The target is a lipocalin-like domain-containing protein from Ignavibacteria.

Target sequence: MNCFNSYFFLFLIFIAGNITAQSESSFNANFDLSRVEGVWIIDLRPTPDSEPYLKEFVIENIEGNSFSGIFYDTDFENGSFNLSWDKLYFAFTTKDASNTYFHSGYVEEEIMYGISFSPERSFTAPWRGKKND

Starting nanobody, numbered sequentially: QVQLQESGGGLVQAGGSLRLSCAASGSIGDVRLLGWYRQAPGKQRELLASILGSGKLSYADSVKDRFTISRDNAKNTVYLQINSLKPEDTAVYYCNSRQRTGENTVTDYWGQGTQVTVSS

Modelled complex:
């Protein structure tokens, strides 16, 4: 049928007119945030040669793309996910008595990859984690 | 503040089972996590199972098929059923309540521990 391209073009126009009501981002179907909620065991070793220093990163209270939780011994309420990419990206901050720490990273294939930053301390450190099921 | 008391440990043959209990008393605050940990000699304390404030359960891979955490809120008691025990499960088992105690601060409250020894 020589009009396949014309039918596909016309169908796309009609579908585009209706798709504004139908379309969800197909990318959003790749992430189930309920599987991210819970306890992650993270390794906060101070240098690559140090022994493992295992602590908990608790992700809880997920509302939309926002979350709260516990990172080590500090709670936080300002967590944010970004589900628009090929990995689940996150960022949050924590505070102790003296410093603010900025944490960001992503989850890929059940492994969490994070980096923590404190401008006051000139401190940048990577860490990794795995979720308890 | 809260006080935790574990019980139910002891000597058991490999393949056996125990039910550990953790009774909470005193002032129970804003509980963020209830957990069971263990520590074998010369090793770091290991989180085995937890109940989050939401009620969600979580298990370490090493135990998820054999251990079950539960709670009885009326008794302020958390349980750990430990089945199909192996000699490598030999450790002191600790109950933990992690509570919010200040701005940006959570505090761990621990029991004294109960010994589990698994013989071959």
């Amino acid at each position: 049928m020589n009009c396949f391209n014309s039918y596909f073009f016309l169908f796309l126009i009609f579908i585009a007119g209706n798709i504004t009501a139908q379309s969800e981002s197909s990318f959003n179907a790749n992430f189930d945030l309920s599987r991210v909620e819970g306890v992650w065991i993270i390794d906060l070793r101070p240098t690559p040669d140090s022994e493992p220093y295992l602590k908990e990163f608790v992700i809880e209270n997920i509302e939309g793309n926002s979350f709260s939780g516990i990172f080590y011994d500090t709670d936080f309420e300002n967590g944010s996910f970004n589900l628009s990419w090929d990995k689940l990206y996150f960022a949050f901050t924590t505070k102790d008595a003296s410093n603010t720490y900025f944490h960001s990273g992503y989850v890929e294939e059940e492994i969490m990859y994070g980096i923590s930053f404190s401008p006051e301390r000139s401190f940048t450190a990577p860490w990794r984690g795995k979720k308890n099921d | 503040q809260v006080q935790l008391q574990e019980s139910g440990g002891g000597l058991v043959q490999a393949g056996g089972s125990l039910r550990l209990s953790c009774a909470a008393s005193g002032s129970i605050g804003d509980v963020r996590l209830l957990g069971w940990y263990r520590q074998a000699p010369g090793k770091q304390r290991e989180l085995l199972a937890s109940i989050l404030g939401s009620g969600k359960l979580s298990y370490a891979d090493s135990v998820k098929d054999r251990f079950t955490i539960s709670r009885d809120n009326a008794k302020n008691t958390v349980y750990l059923q430990i089945n199909s025990l192996k000699p490598e499960d030999t450790a002191v088992y600790y109950c933990n309540s992690r509570q919010r105690t200040g701005e940006n601060t959570v505090t761990d409250y621990w029991g004294q521990g109960t010994q589990v020894t698994v013989s071959s």

Every structure and outcome here is computed, and none was measured in a laboratory.

## Variant 1

Problem: Is the binder mutation L33I predicted to be beneficial, detrimental or neutral?

Solution: Beneficial. In CDR1, L33 only grazes target V39 and V58, whereas isoleucine packs against target V58 and I70. Its branching probably suits this hydrophobic patch. Elsewhere, binder Y37 and R98 gain hydrogen bonds and V106 gains packing, though R100 loses its salt bridge to target E77. This variant becomes the reference, the design to beat.

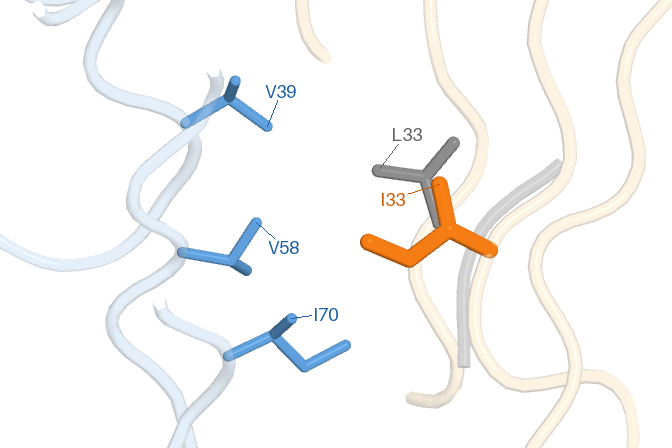
L33I beside target V39, V58 and I70, with the old side chain gray, the new orange and target residues blue. Here and below, any dashes link polar atoms that lie close in one sampled model; the text counts only contacts that most of the models share.

## Variant 2

Problem: Does the K56P, S58W, N104T variant retain less predicted affinity than the reference?

Solution: Yes, far less, and no reliable pose emerges. In the reference's CDR2, K56 hydrogen-bonds to the backbone of target S34 and E37, while S58 rests against target V39. Proline may distort the loop or tryptophan crowd it, but neither effect can be separated from N104T in CDR3.

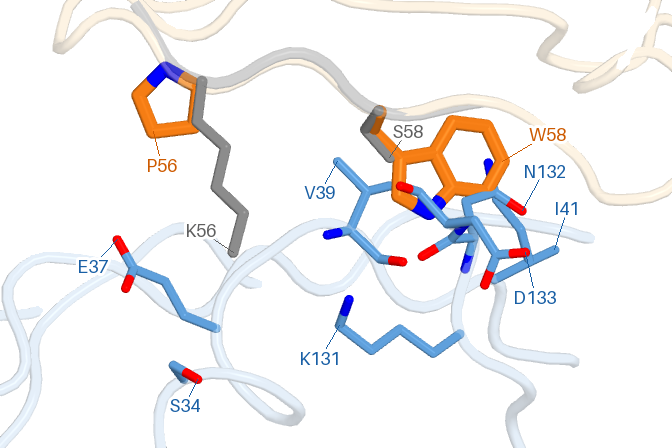
K56P and S58W overlaid on the reference pose, near target S34, E37 and V39.

## Variant 3

Problem: In your view, does R100V push predicted affinity up or down?

Solution: Down sharply, leaving the pose uncertain. R100 in CDR3 packs against target D75 and forms a salt bridge with it. Short, uncharged valine presumably cannot replace that pairing.

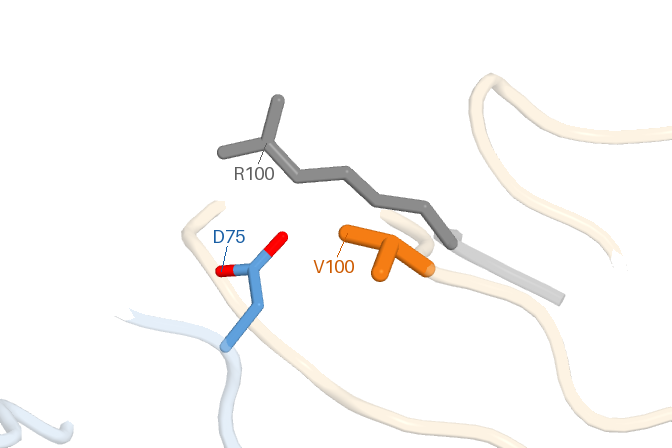
R100V overlaid on the reference pose, beside target D75.

## Variant 4

Problem: True or false: N104S would favor predicted binding.

Solution: False; it is essentially unaffected. Binder position 104 meets target D75 through a backbone-to-backbone hydrogen bond, which serine preserves. An added hydrogen bond to the backbone of target K95 brings no evident benefit, and the reference stays.

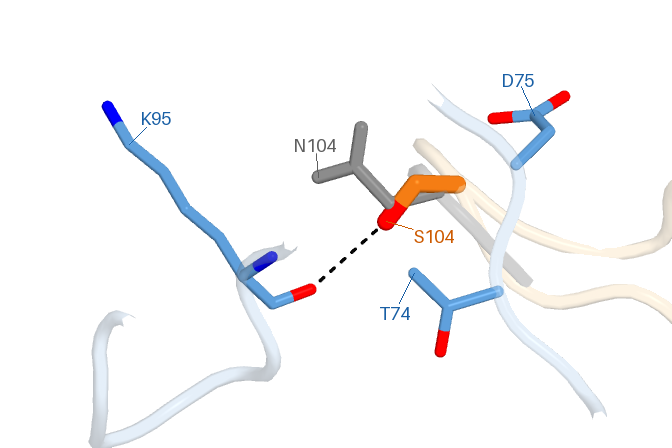
N104S near target T74, D75 and K95.

## Variant 5

Problem: Is the K56R variant predicted to bind more tightly or more loosely?

Solution: Neither; it roughly matches the reference. Arginine loses lysine's hydrogen bonds to the backbone of target S34 and E37, but still packs against E37 and sits near the like-charged target K131. Those bonds seem dispensable.

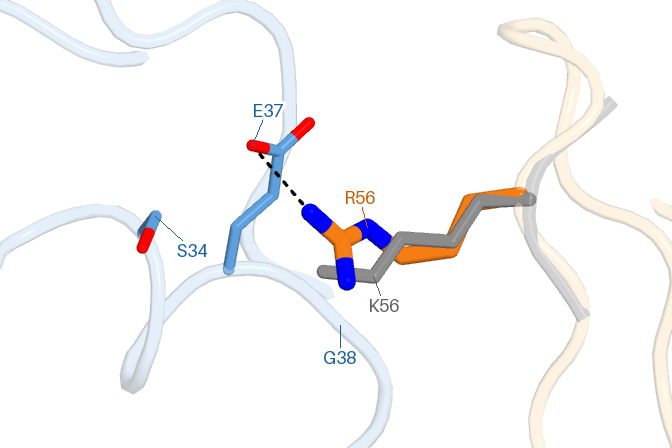
K56R near target S34, E37 and G38.

## Variant 6

Problem: Is predicted binding preserved, improved or reduced following L57F, T105V and V106A?

Solution: Greatly reduced. Binder positions 57 and 105 only brush the target, before and after. A106 keeps valine's backbone hydrogen bond to target D73 and its packing on I70, but no longer packs against D73 or D75. Binder L52, S58 and R98 also lose contacts. The smaller side chain at 106 is a plausible cause, though it is not tested alone.

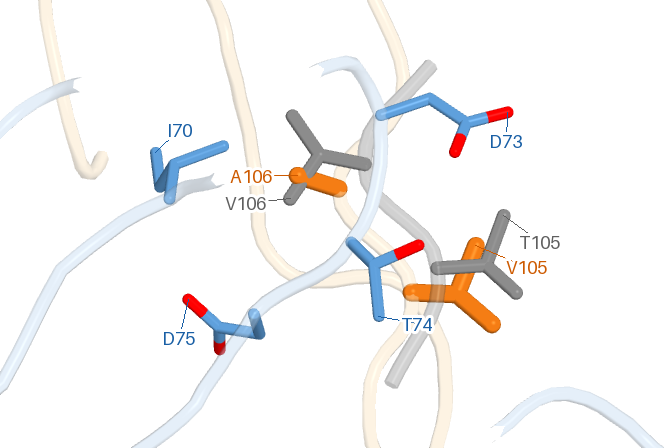
V106A and T105V near target I70, D73, T74 and D75.

## Variant 7

Problem: Which prediction fits R32Q: beneficial, detrimental or neutral?

Solution: Strongly detrimental, with no dependable pose. R32 in CDR1 lies against target I70 and forms salt bridges with target E60 and D75. Glutamine can hydrogen-bond but has no charge, which suggests that polarity alone is insufficient here.

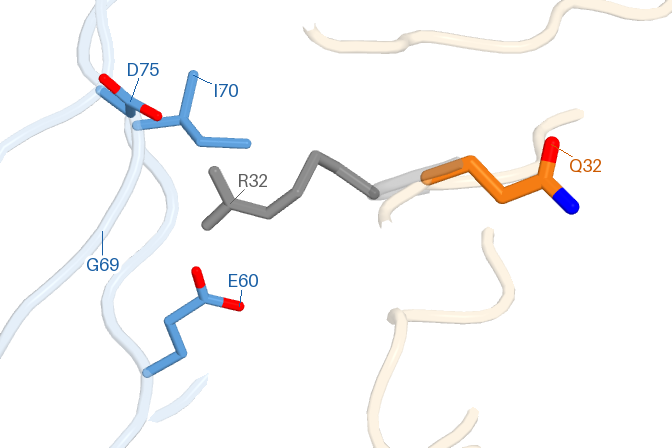
R32Q overlaid on the reference pose, near target E60, I70 and D75.

## Variant 8

Problem: Do R32Y, K56G and L57R leave less predicted affinity than the reference has?

Solution: Yes, much less, and the binder has no trustworthy placement. Tyrosine removes the charge facing target E60 and D75, while glycine removes the side chain against target E37. L57 had little contact to lose. Given R32Q, position 32 is a likely contributor.

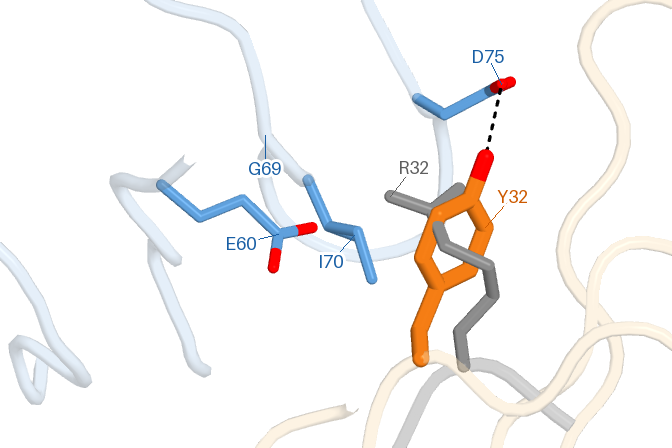
R32Y near target E60, I70 and D75.

## Variant 9

Problem: Would you expect R32E, Y59L and R98F to move affinity up or down?

Solution: Far down in the prediction, which settles on no clear pose. Glutamate at 32 would face the negative charges of target E60 and D75. Phenylalanine cannot reproduce R98's salt bridge to target E56, while Y59's bond to target D133 uses only backbone. Either charge change could be responsible.

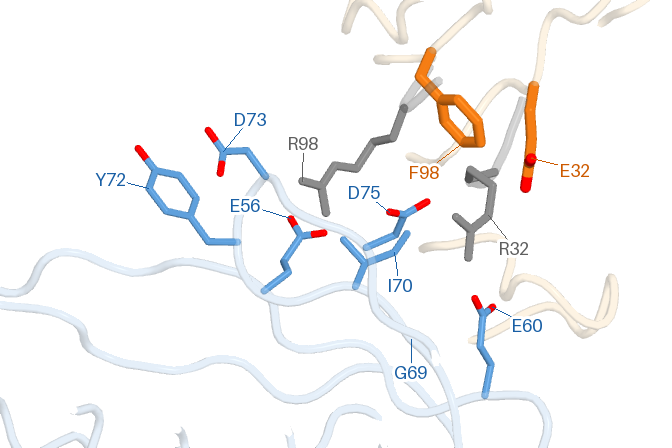
R98F and R32E overlaid on the reference pose, near target E56, E60, Y72 and D75.

## Variant 10

Problem: True or false: Y59F would favor binding in the prediction.

Solution: False; it stays about level with the reference. This CDR2 residue keeps its backbone hydrogen bond to target D133, so the tyrosine hydroxyl appears unnecessary.

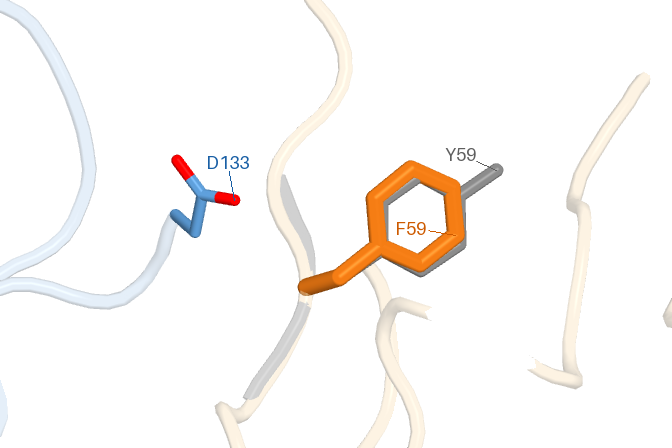
Y59F beside target D133.

## Variant 11

Problem: Is the I33P variant modelled as a tighter or a looser binder?

Solution: Much looser. Proline gives up isoleucine's packing on target V58 and I70 and makes no lasting contact. Binder L47, L52 and S58 also lose packing, despite a new salt bridge from binder R98 to target D73. Proline may both vacate the patch and reshape CDR1.

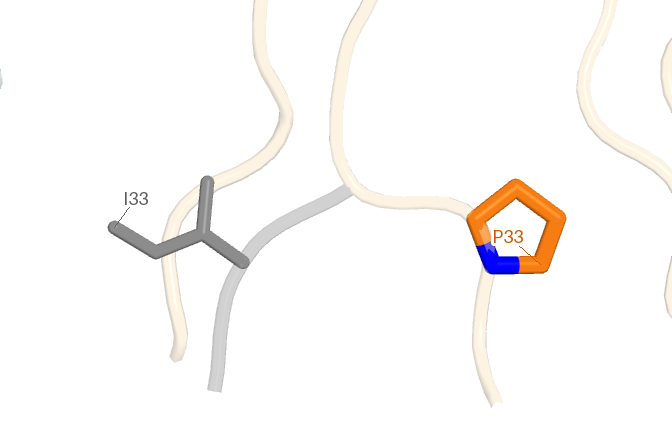
I33P with the old binder overlaid on the new pose, and no target residue close enough to draw.

## Variant 12

Problem: After L52I, R98L and N104S, is predicted binding preserved, improved or reduced?

Solution: Severely reduced, without a credible pose. In the reference, L52 packs against target G38 and V58, while R98 pairs with target E56 and hydrogen-bonds to the backbone of target Y72. Leucine at 98 can do neither. Since N104S alone is neutral, suspicion falls on R98L, L52I or both.

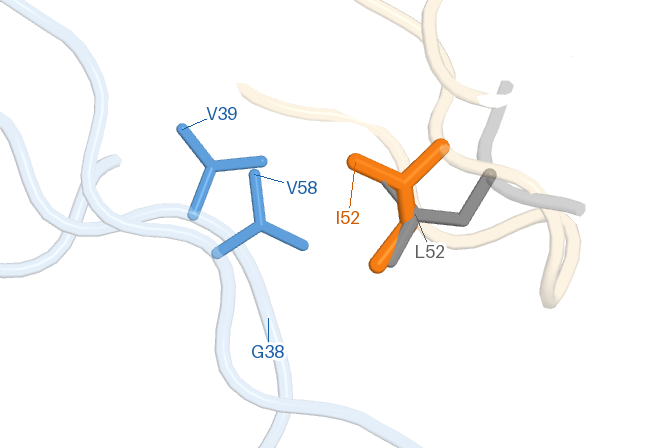
L52I near target G38, V39 and V58.

## Variant 13

Problem: Would you label the predicted effect of R32H beneficial, detrimental or neutral?

Solution: Detrimental, though less so than R32Q. Histidine hydrogen-bonds to target E60 and packs against target I70 and D75, but arginine's salt bridges are gone. Elsewhere, binder S54 and Y59 gain contacts while I33, S58 and K64 lose some. Mostly uncharged, histidine seems only a partial substitute.

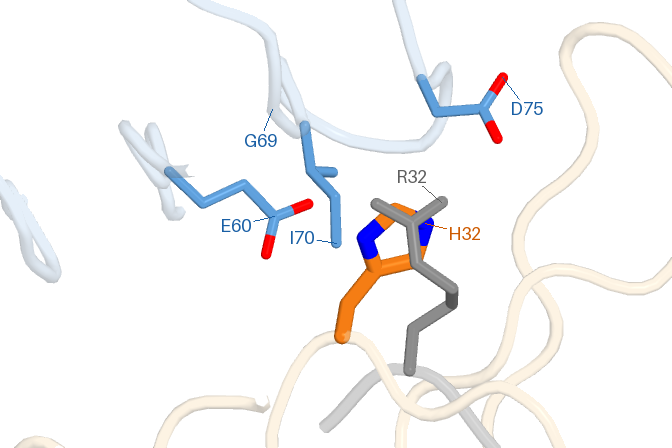
R32H near target E60, I70 and D75.

## Variant 14

Problem: Does the I33A, L57R, N104I variant hold less predicted affinity than the reference?

Solution: Yes, by a wide margin, and its pose is unresolved. Alanine is probably too small to fill I33's place against target V58 and I70. L57 only skims target D133, and N104 binds target D75 through backbone, but their replacements could also contribute.

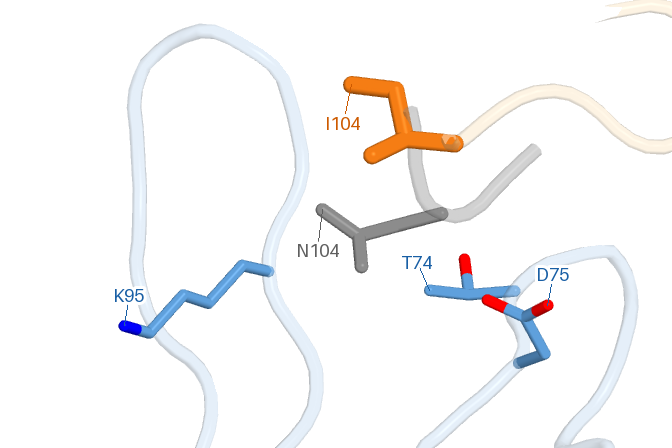
N104I overlaid on the reference pose, near target T74, D75 and K95.

## Variant 15

Problem: Which way do you think S50D shifts predicted affinity, up or down?

Solution: Steeply down. S50 in CDR2 makes only glancing contact with target V39. Aspartate brings a negative charge close to target E56, so repulsion is the likely explanation.

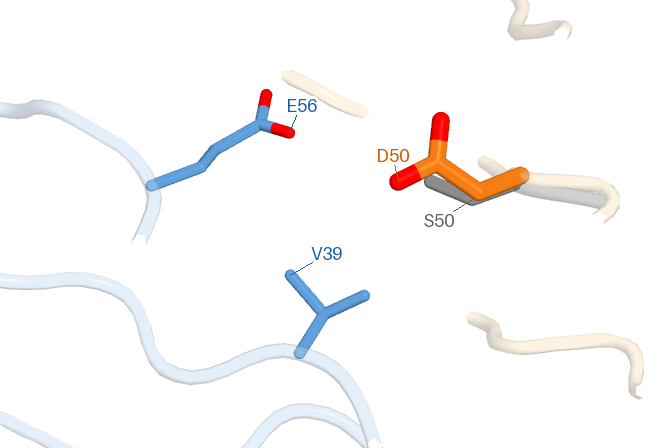
S50D near target V39 and E56.

## Variant 16

Problem: True or false: together, R100K, N104S and V106I would favor predicted binding.

Solution: True, and this variant becomes the reference. K100 keeps arginine's packing and salt bridge with target D75, and S104 keeps the backbone bond to that residue. I106 retains valine's contacts with target I70, D73 and D75 and also reaches T74. Fuller packing may explain the gain, but neither V106I nor R100K is tested alone.

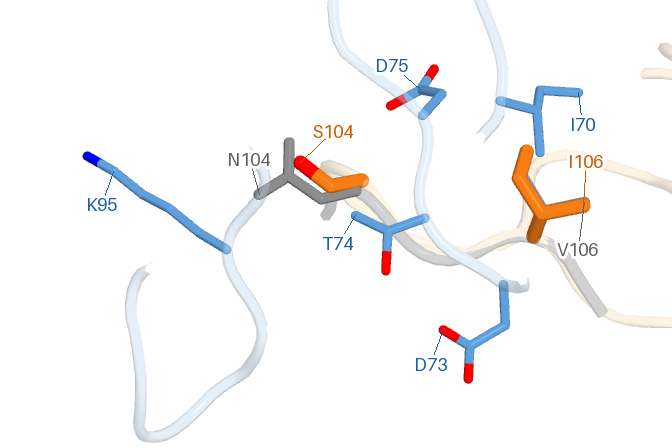
V106I and N104S near target I70, D73, T74, D75 and K95.

## What the predictions favor

The best design carries L33I, R100K, N104S and V106I, and has a confidently modelled interface: QVQLQESGGGLVQAGGSLRLSCAASGSIGDVRILGWYRQAPGKQRELLASILGSGKLSYADSVKDRFTISRDNAKNTVYLQINSLKPEDTAVYYCNSRQKTGESTITDYWGQGTQVTVSS

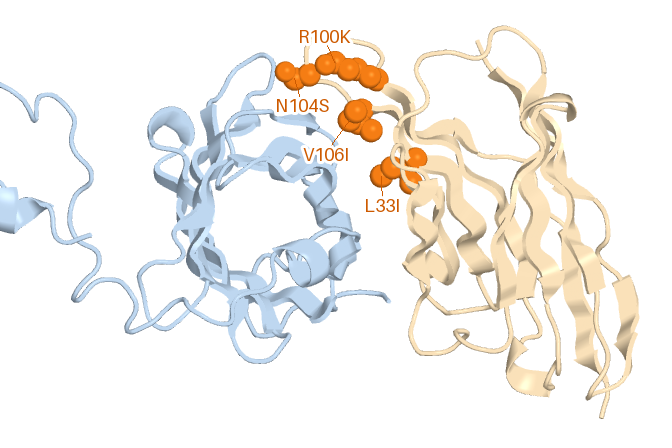
The final complex, with the target pale blue, the binder pale orange and side chains changed from the start as orange spheres.

The predictions favor positive charges facing this target's acidic residues: arginine at binder position 32 for E60 and D75, and lysine or arginine at 100 for D75. Arginine at 98, opposite target E56, also looks worth keeping, although it is only ever replaced in combinations.

Between these charges, they favor branched hydrophobic side chains: isoleucine at binder 33 against target V58 and I70, and probably isoleucine at 106 against target I70 and D73 through D75. Binder positions 59 and 104, which bond through backbone, tolerate conservative changes, as does 56.

The changes to avoid are losing the charge at 32 or 100, placing proline at 33, introducing an acid at 50 near target E56 and, less certainly, shrinking 33 or 106.